The target was the ATP-dependent Clp protease adapter protein ClpS from the Rhizobium/Agrobacterium group: MSEDTTLKPKTKTKTKLERPKLYKVLLVNDDYTPREFVTMVLKAVFRMSEETGYRVMLTAHRMGLAVVVVCTKDIAETKAKEAVDLAKEAGFPLMFITEPEE

The starting antibody Fv (each chain numbered sequentially and prefixed H: or L:, with target residues unprefixed) was: VH: QVQLQQSGPRLVRPSQTLSLTCAISGDSVSTSIIIDSWIRQSPSRGLEWLGRTIRLGGTFDDYAVSVKSRITVNPDTSRNQFTLQLNSVTPEDTALYYCARAVFTSGQPAYAFQYWGQGTLVTVSS VL: QSALTQPASVSGSPGQSITISCTGTSSDIGNFDLVSWYQQHPDKAPKVLLYEVSKRASGVSSRFSGSKSGNTASLTISGLQAEDQADYHCSSVAKKQGGVFGGGTKLTVL

Here is the predicted structure of the unmutated complex.
């Protein structure tokens, strides 16, 4: 039988820590939301510089999708929802989605 | 409590510029986006969105295709107001003009046009 | 012109249910859930009733409900009351601008 013979807490030696799973926030291209507004949302919600926001917006325009940020699940979902809600207020169907990173 | 008060002329001659002002008062709500719009209403066309200014860190303006060549919406954040300028008016621009504000606060439902001014009936005629 | 088509008028008797349609295309209604409805009494500014197809604005009676099927959004008023006599406007997204309104529907309570 021999369950694990170490009956004590793991506090005396190395402890393996499990990393939180990371998620991507993706900007989805659409034909309704003006480029300047997309850039404004990227700056306001994701704290991008003007130049970075513009390049992410152009990437989504050219490729259909762009990675905005990689972060923990809760943060990714919160930020994506915040961005989508701002767009809805302005009457735009701008979409941000989340998916696991690998 | 947010209140929108409109001012401006009620009679404008053809080819002149229609100018209206919307002054906002009573708003103590902190918000991440503010949308200030002009909308007009006539019996023949119903409600017609004309243009707006969006404040979200920076400023973005957009205008209805039908008036884009003639319209400007100007914010004046220092006086908490915004204006409509519509150039080269014709009798078809005769309408009841409204200003409207939409604000969004995290955790509240998003509205397209939450607060409205009282309306200004503008007649374009010789 | 109005990109969204509403009937010019509808009528109903107190206590009945009535439905007002708002028809567009896949580009403004069908592919998105961004339809709003406004009520406008005579000589008053419009006020929002519903947003995002079916969500009621604060303080709006549950007698007002909304739905969408294909390219047509619908506002339903149940338990019709005299105070419901008003004009009703739909709106949705529009390509390259902030939105578009329907032509409006006059509701008469008989």
């Amino acid at each position: 039988m021999s369950e694990d013979t170490t009956l004590k807490p793991k506090t005396k030696t190395k402890t393996k820590l499990e990393r939180p799973k990371l998620y991507k926030v993706l900007l989805v291209n659409d034909d309704y939301t003006p480029r300047e507004f997309v850039t404004m949302v990227l700056k306001a919600v994701f704290r991008m510089s003007e130049e970075t926001g513009y390049r992410v917006m152009l990437t989504a325009h050219r490729m259909g999708l762009a990675v905005v940020v990689v972060c923990t699940k809760d943060i990714a979902e919160t930020k994506a929802k915040e961005a989508v809600d701002l767009a809805k207020e302005a009457g735009f169907p701008l979409m941000f989605i989340t998916e696991p990173e690998e | 409590q947010v209140q929108l008060q409109q001012s401006g002329p009620r009679l404008v001659r053809p080819s002149q510029t229609l100018s209206l002002t919307c002054a906002i008062s009573g708003d103590s709500v902190s918000t991440s986006i503010i949308i200030d719009s002009w909308i007009r209403q006539s019996p023949s066309r119903g409600l017609e969105w004309l243009g707006r200014t969006i404040r979200l860190g920076g400023t973005f303006d957009d205008y209805a295709v039908s008036v884009k060549s003639r319209i400007t919406v100007n914010p004046d954040t220092s006086r908490n107001q915004f204006t409509l300028q519509l150039n080269s008016v014709t009798p078809e621009d005769t309408a009841l003009y409204y200003c409207a504000r939409a604000v969004f606060t995290s955790g509240q439902p998003a509205y397209a046009f939450q607060y409205w001014g009282q309306g200004t009936l503008v007649t374009v005629s010789s | 012109q109005s990109a969204l088509t509403q009937p010019a008028s509808v009528s109903g008797s107190p206590g009945q249910s009535i439905t007002i349609s708002c028809t567009g295309t896949s580009s403004d209604i069908g592919n998105f859930d961004l339809v709003s409805w406004y009520q406008q009494h005579p000589d008053k500014a419009p006020k929002v009733l519903l947003y995002e197809v079916s969500k009621r604005a604060s303080g709006v009676s549950s007698r007002f409900s909304g739905s969408k099927s294909g390219n047509t959004a619908s506002l339903t008023i149940s338990g019709l009351q005299a105070e419901d006599q008003a004009d009703y406007h739909c709106s949705s997204v529009a390509k390259k601008q902030g939105g578009v309104f329907g032509g409006g529907t006059k509701l008469t309570v008989l």

All structures were computer models, and effects on binding were predicted from them rather than measured.

## Candidate 1

H:Phe60Arg and H:Phe104Leu replaced two aromatic residues. In CDR-H2, H:Phe60 had rested on Pro34, Glu36 and Met40; in CDR-H3, H:Phe104 had covered Asp85, Leu86 and Glu89. Predicted affinity decreased sharply, and the starting design remained the baseline. No reliable pose emerged. A charge beside nonpolar Pro34 and Met40 may have been costly, although the mutations were not separated.

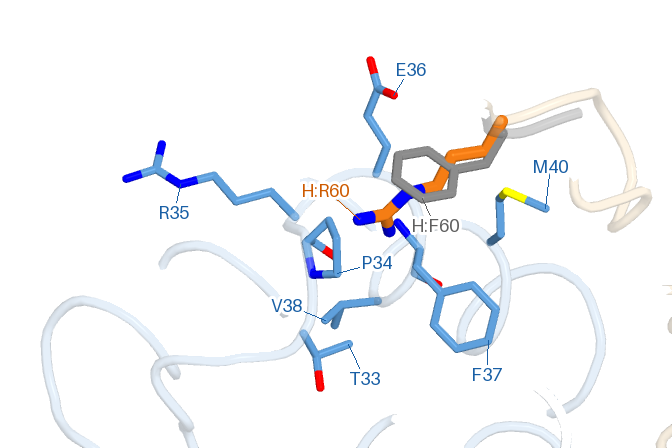
H:Phe60Arg overlaid on the earlier pose near Pro34, Glu36 and Met40, with the old side chain gray, the new one orange and target residues blue. These views use one predicted model apiece and draw its polar contacts as dashes; the description keeps to bonds found in a majority of the models.

## Candidate 2

H:Leu56Asp altered a CDR-H2 residue seated against the helical residues Met40, Val41, Ala44 and Leu86, while L:Val93Ile enlarged a CDR-L3 residue that grazed Tyr32 and Gly91. Predicted affinity was essentially unchanged, and the baseline was kept. The antibody, however, took a different pose: H:Asp56 met Leu58 and formed a salt bridge with Arg62, and L:Ile93 lay against Pro34 and Glu36. The tie therefore did not show that the original hydrophobic site tolerated aspartate.

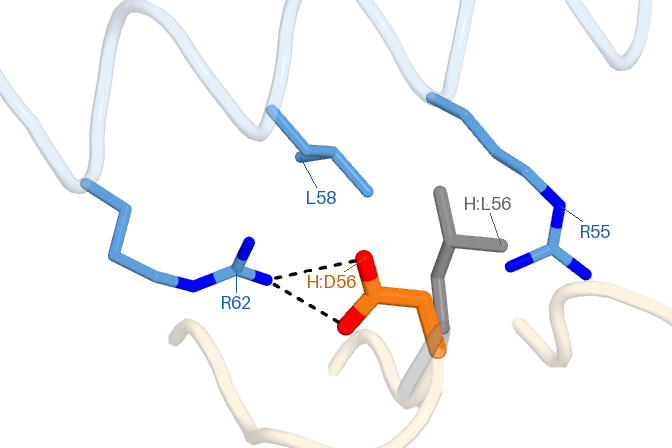
H:Leu56Asp near Arg55, Leu58 and Arg62, with the old binder overlaid on the new pose.

## Candidate 3

H:Arg52Asn in CDR-H2 was paired with L:Phe32Ile in CDR-L1. The arginine had touched Ala90 and hydrogen-bonded to its backbone, and the phenylalanine had leaned on Tyr32 and Pro93. The modelled interaction became far weaker, and both were dropped. The antibody could not be placed with confidence; asparagine was possibly too short to reach Ala90.

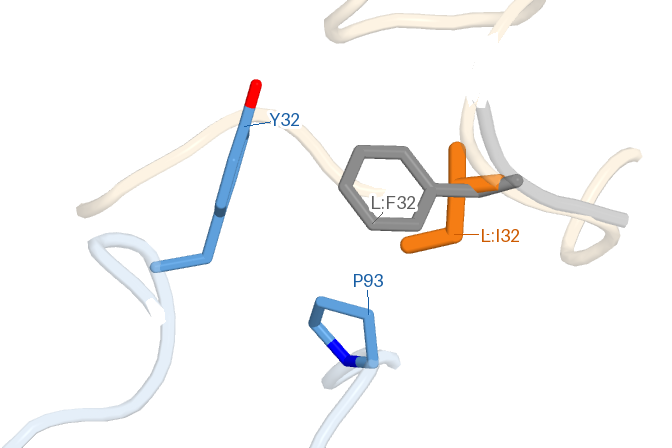
L:Phe32Ile beside Tyr32 and Pro93, overlaid on the earlier pose.

## Candidate 4

H:Phe104Arg and H:Tyr111Ser both fell in CDR-H3, where the phenylalanine had contacted Asp85, Leu86 and Glu89 and the tyrosine's backbone had hydrogen-bonded to Glu89. Predicted affinity increased greatly, making this the baseline.

H:Arg104 formed a salt bridge with Glu89, which H:Ser111 only brushed. H:Phe60 gained contacts with Phe37 and Phe92, and H:Pro109 with Glu89, while H:Ile33 lost Phe37 and H:Ile35 lost Glu89. Charge pairing on this acidic helix face was a plausible cause, though the serine may also have helped.

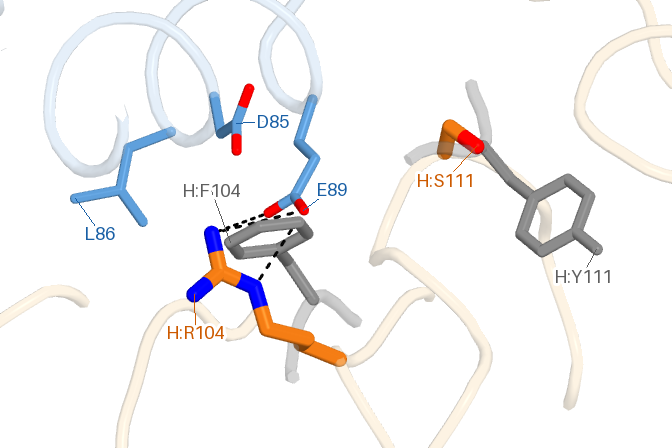
H:Phe104Arg and H:Tyr111Ser with Asp85, Leu86 and Glu89.

## Candidate 5

H:Ala110Leu in CDR-H3 and L:Lys95Leu in CDR-L3 changed residues lying against Glu89 and Tyr32, respectively. A much weaker modelled interaction left the baseline in place. H:Leu110 still touched Glu89 and L:Leu95 reached Pro93, but the H:Arg104 salt bridge disappeared, as did the contact between H:Phe60 and Phe37. Added bulk beside Glu89 may have disturbed the charge pair.

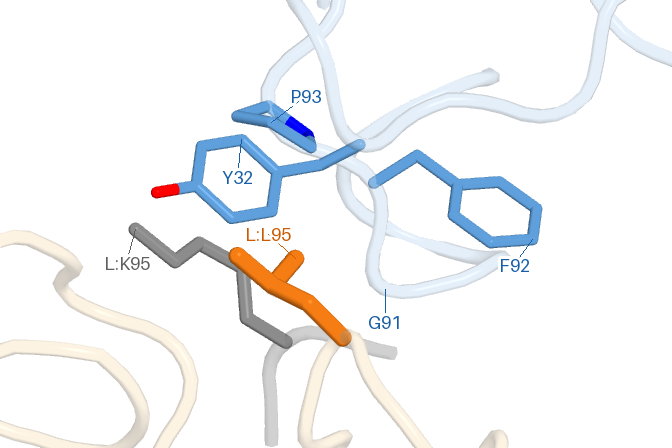
L:Lys95Leu with Tyr32, Gly91, Phe92 and Pro93.

## Candidate 6

H:Arg52Lys, H:Thr59Asn and L:Lys95Phe were combined. The arginine had bonded to the Ala90 backbone, the CDR-H2 threonine had skimmed Met40, and the lysine had rested on Tyr32. Predicted affinity decreased, and none was retained.

H:Lys52 kept the hydrogen bond, H:Asn59 grazed Glu36 and Met40, and L:Phe95 shifted to Pro93. H:Ile35 gained contact with Glu89 and H:Ile54 with Ala90, and the H:Ala110 backbone bonded to Glu89. These contacts did not explain the decrease.

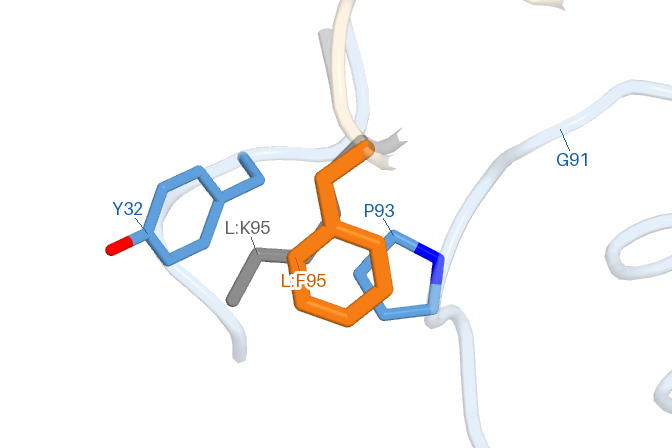
L:Lys95Phe with Tyr32, Gly91 and Pro93.

## Candidate 7

Within CDR-H2, H:Arg52Tyr replaced the hydrogen-bond donor to Ala90, and H:Gly58Asn added a side chain where glycine had just reached Met40. The modelled interaction weakened markedly, so the baseline stood. No dependable pose was obtained. A rigid ring may have been unable to reproduce arginine's bond, or the loop may have needed glycine's conformational freedom.

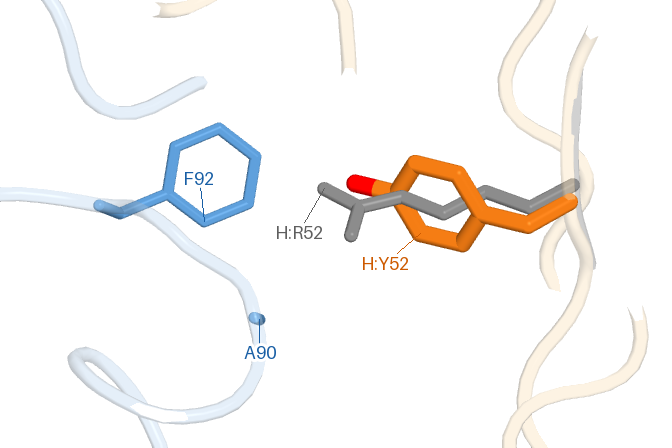
H:Arg52Tyr near Ala90 and Phe92, overlaid on the earlier pose.

## Candidate 8

H:Phe60Ala removed a ring that contacted Pro34, Glu36, Phe37, Met40 and Phe92, and L:Leu34Val shortened a CDR-L1 residue lying along Lys88. There was a large decrease in predicted affinity, and the pair was discarded. The binding geometry was uncertain, but a methyl group probably could not cover so broad a nonpolar patch.

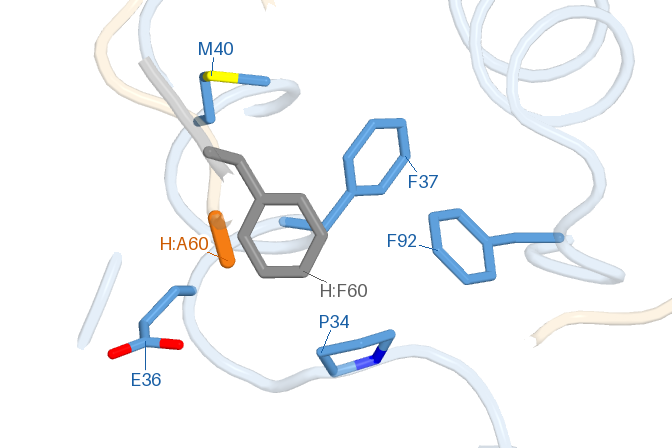
H:Phe60Ala near Pro34, Phe37, Met40 and Phe92, overlaid on the earlier pose.

## Candidate 9

H:Ile33Leu reshaped a CDR-H1 residue touching Leu86, and H:Phe60Leu replaced the ring on Pro34, Glu36, Phe37, Met40 and Phe92. The modelled interaction grew stronger, and both mutations entered the baseline.

H:Leu33 stayed on Leu86, and H:Leu60 kept all the ring's partners except Glu36. H:Ile54 gained Phe92, H:Leu56 gained Phe37, and H:Ala110 exchanged its packing against Glu89 for a backbone hydrogen bond; L:Lys95 lost Tyr32. Unlike alanine or arginine, leucine at H:60 may have preserved hydrophobic coverage while letting its neighbours settle closer, although its effect was not isolated.

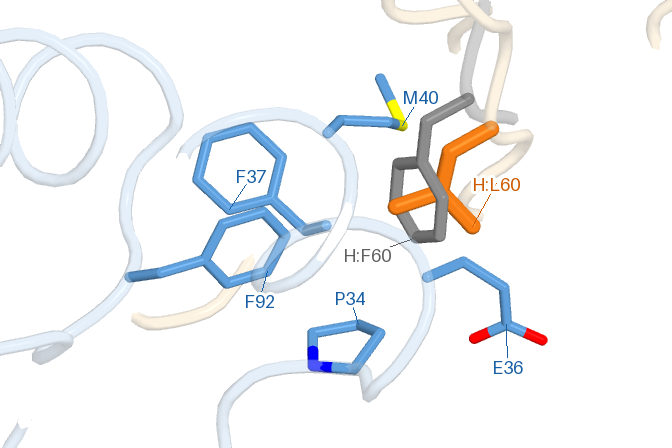
H:Phe60Leu with Pro34, Glu36, Phe37, Met40 and Phe92.

## Candidate 10

H:Gly58Ile replaced the glycine at the edge of Met40, and L:Lys96Leu changed a CDR-L3 residue resting on Tyr32. Predicted affinity decreased steeply, and neither was kept. H:Ile58 pressed against Met40 and L:Leu96 remained on Tyr32, but H:Leu56 lost Phe37. A branched residue in place of glycine may have distorted CDR-H2, outweighing the added contact.

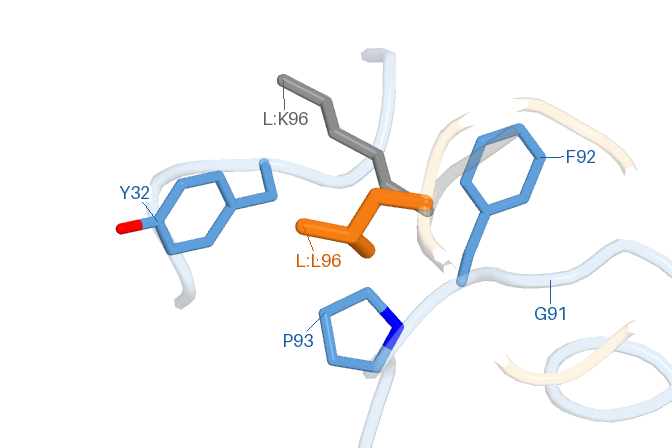
L:Lys96Leu with Tyr32, Gly91, Phe92 and Pro93.

## Candidate 11

The light chain received L:Phe32Leu, L:Lys95Leu and L:Lys96Gly. In the baseline, L:Phe32 had no persistent target contact, L:Lys95 grazed Gly91, and L:Lys96 lay on Tyr32. Predicted affinity increased, and all three were carried forward.

L:Leu95 now sat against Tyr32 and Pro93, and L:Val93 against Gly91. L:Leu32 lightly touched Gly91 and Phe92, as L:Gly96 did Tyr32. Leucine at H:95's light-chain counterpart, L:95, plausibly suited the two rings in these target loops. Since candidate 5 had also carried it, any benefit apparently depended on its surroundings or had been masked there.

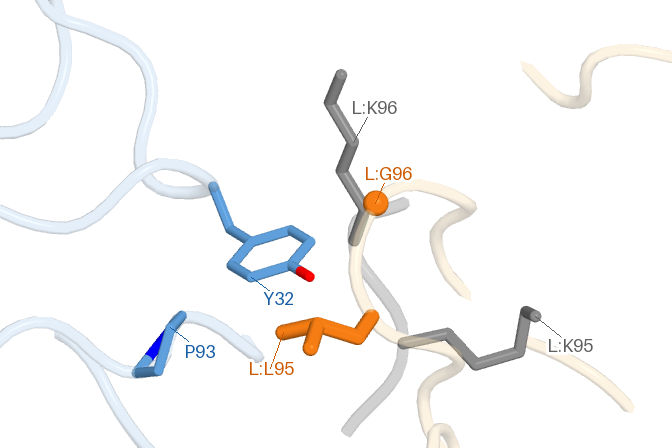
L:Lys95Leu and L:Lys96Gly near Tyr32 and Pro93, with the old binder overlaid on the new pose.

## Candidate 12

H:Leu56Phe was accompanied by H:Ser106Asp and L:Leu34Thr. H:Leu56 had contacted Phe37, Met40, Val41, Ala44 and Leu86, the CDR-H3 serine had no stable partner, and L:Leu34 had touched Lys88. The modelled interaction was much weaker, and the baseline was retained.

H:Phe56 kept every partner but Phe37, which H:Ile54 also lost. H:Asp106 made no steady contact, and L:Thr34 stayed on Lys88. The larger ring may have wedged CDR-H2 away from Phe37.

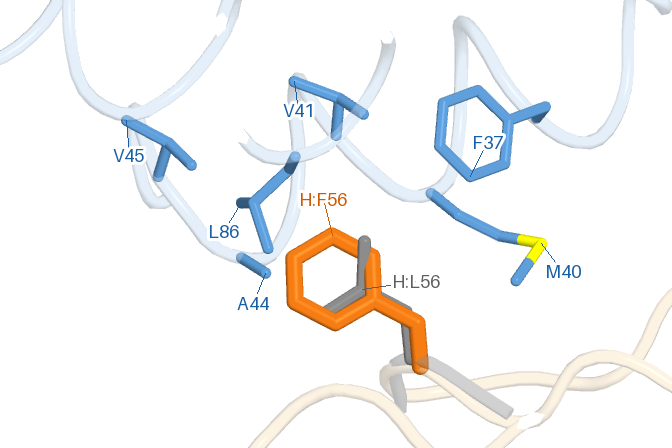
H:Leu56Phe with Phe37, Met40, Val41, Ala44 and Leu86.

## Candidate 13

H:Arg52Ser and H:Gly58Ile replaced the arginine bonded to Ala90 and the glycine bordering Met40. Predicted affinity fell far below that of the baseline, which was kept. No trustworthy pose resulted. Serine probably lacked the reach for the bond, and isoleucine may have strained the loop; either could have sufficed.

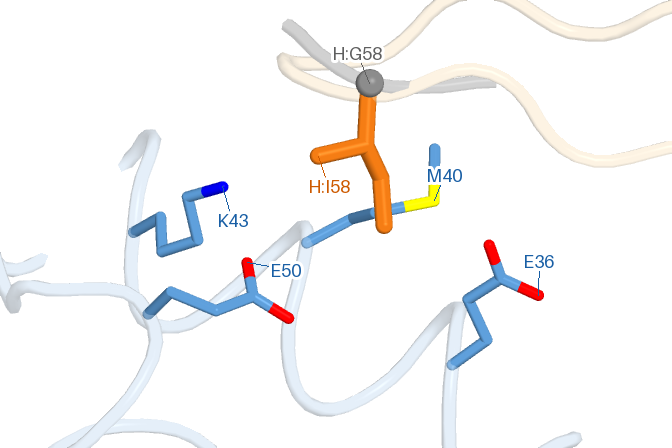
H:Gly58Ile near Glu36, Met40, Lys43 and Glu50, overlaid on the earlier pose.

## Candidate 14

H:Leu33Asn made the residue on Leu86 polar, and H:Ile54Val trimmed a CDR-H2 side chain touching Phe37 and Phe92. The modelled interaction weakened greatly, and both were set aside. Without a reliable pose, reduced hydrophobic coverage at one or both positions was only a likely explanation.

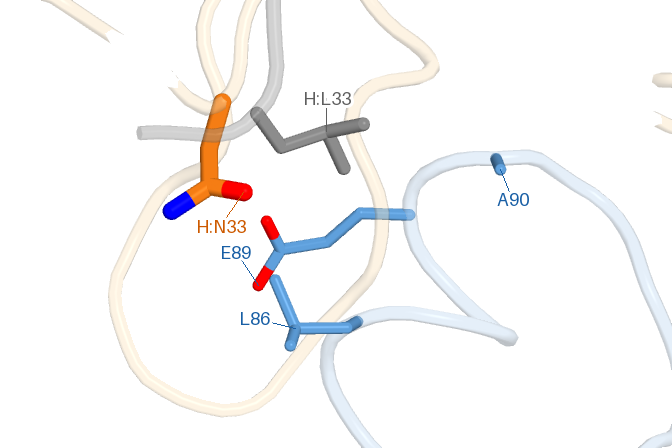
H:Leu33Asn near Leu86, Glu89 and Ala90, overlaid on the earlier pose.

## Candidate 15

H:Ala110Leu enlarged the residue whose backbone bonded to Glu89, and L:Gly96Lys restored lysine where glycine brushed Tyr32. Predicted affinity decreased sharply, leaving the baseline unchanged.

H:Leu110 kept the bond and lay against Glu89, while L:Lys96 contacted Tyr32 and made a backbone-to-backbone hydrogen bond with Gly91. However, H:Ile35 lost Ala90, H:Leu60 lost a contact with Glu36, H:Pro109 lost Glu89, and L:Glu52 came near the like-charged Glu89. Together with candidate 5, this suggested that leucine at H:110 crowded the site.

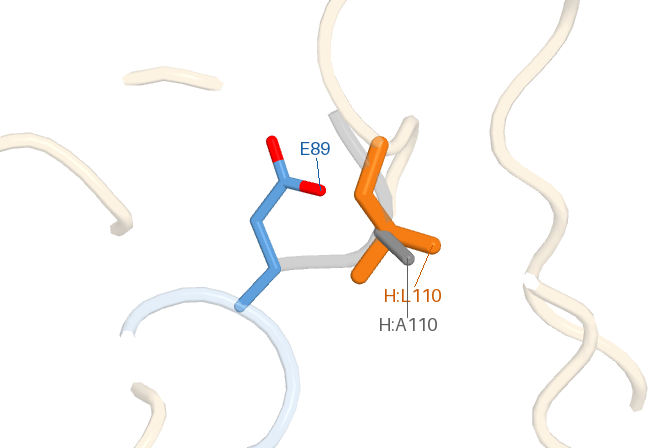
H:Ala110Leu beside Glu89.

## Candidate 16

H:Arg104His, H:Pro109Ala and L:Val93Thr were introduced together. The arginine had lain on Leu86 and formed the salt bridge with Glu89, the proline had touched Glu89, and the valine had touched Gly91. The modelled interaction got weaker, and the mutations were not adopted.

All three positions kept their partners, but H:His104 offered a hydrogen bond instead of the salt bridge. L:Glu52 approached Glu89 and L:Leu95 lost Tyr32, although L:Gly96 gained a backbone bond to Gly91. Histidine, being mostly neutral, probably compensated the glutamate's charge less well.

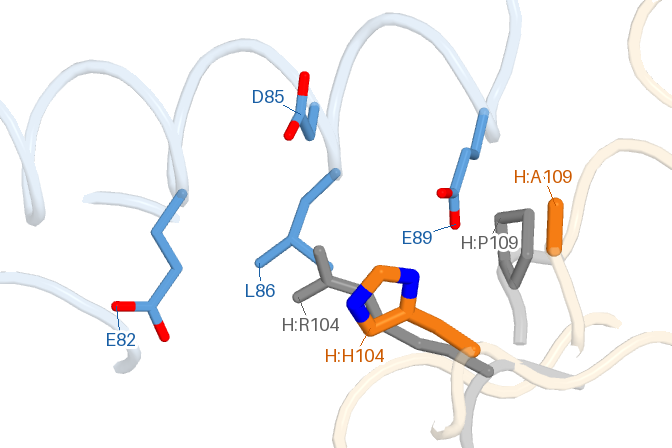
H:Arg104His and H:Pro109Ala with Glu82, Asp85, Leu86 and Glu89.

## What the predictions favoured

Candidate 11 was the best design overall, with far higher predicted affinity than the start and a confidently modelled interface. It combined the mutations of candidates 4, 9 and 11: VH: QVQLQQSGPRLVRPSQTLSLTCAISGDSVSTSLIIDSWIRQSPSRGLEWLGRTIRLGGTLDDYAVSVKSRITVNPDTSRNQFTLQLNSVTPEDTALYYCARAVRTSGQPASAFQYWGQGTLVTVSS VL: QSALTQPASVSGSPGQSITISCTGTSSDIGNLDLVSWYQQHPDKAPKVLLYEVSKRASGVSSRFSGSKSGNTASLTISGLQAEDQADYHCSSVALGQGGVFGGGTKLTVL

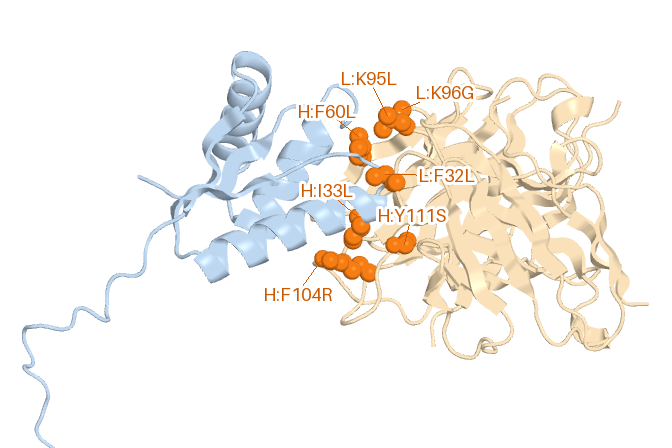
The whole final complex, with ClpS pale blue, the antibody pale orange and side chains that differ from the start as orange spheres.

The predictions favoured medium-sized aliphatic residues on the hydrophobic surface around Phe37, Met40, Leu86 and Phe92, supplied by H:Leu33, H:Ile54, H:Leu56 and H:Leu60. Glu89 was best served by a positive partner, H:Arg104, supported by H:Pro109 and the backbone of a small H:Ala110. At Ala90, H:Arg52 provided a long hydrogen-bond donor and H:Ile35 a nonpolar contact. The light chain added aliphatic contacts through L:Leu34 on Lys88, L:Val93 on Gly91, and L:Leu95 on Tyr32 and Pro93.

The predictions disfavoured candidates that replaced H:Arg52 or H:Gly58, enlarged H:Leu56 or H:Ala110, made H:33 polar, put alanine or arginine at H:60, or removed the charge at H:104. Because every candidate carried several mutations, these preferences remained inferences from combinations.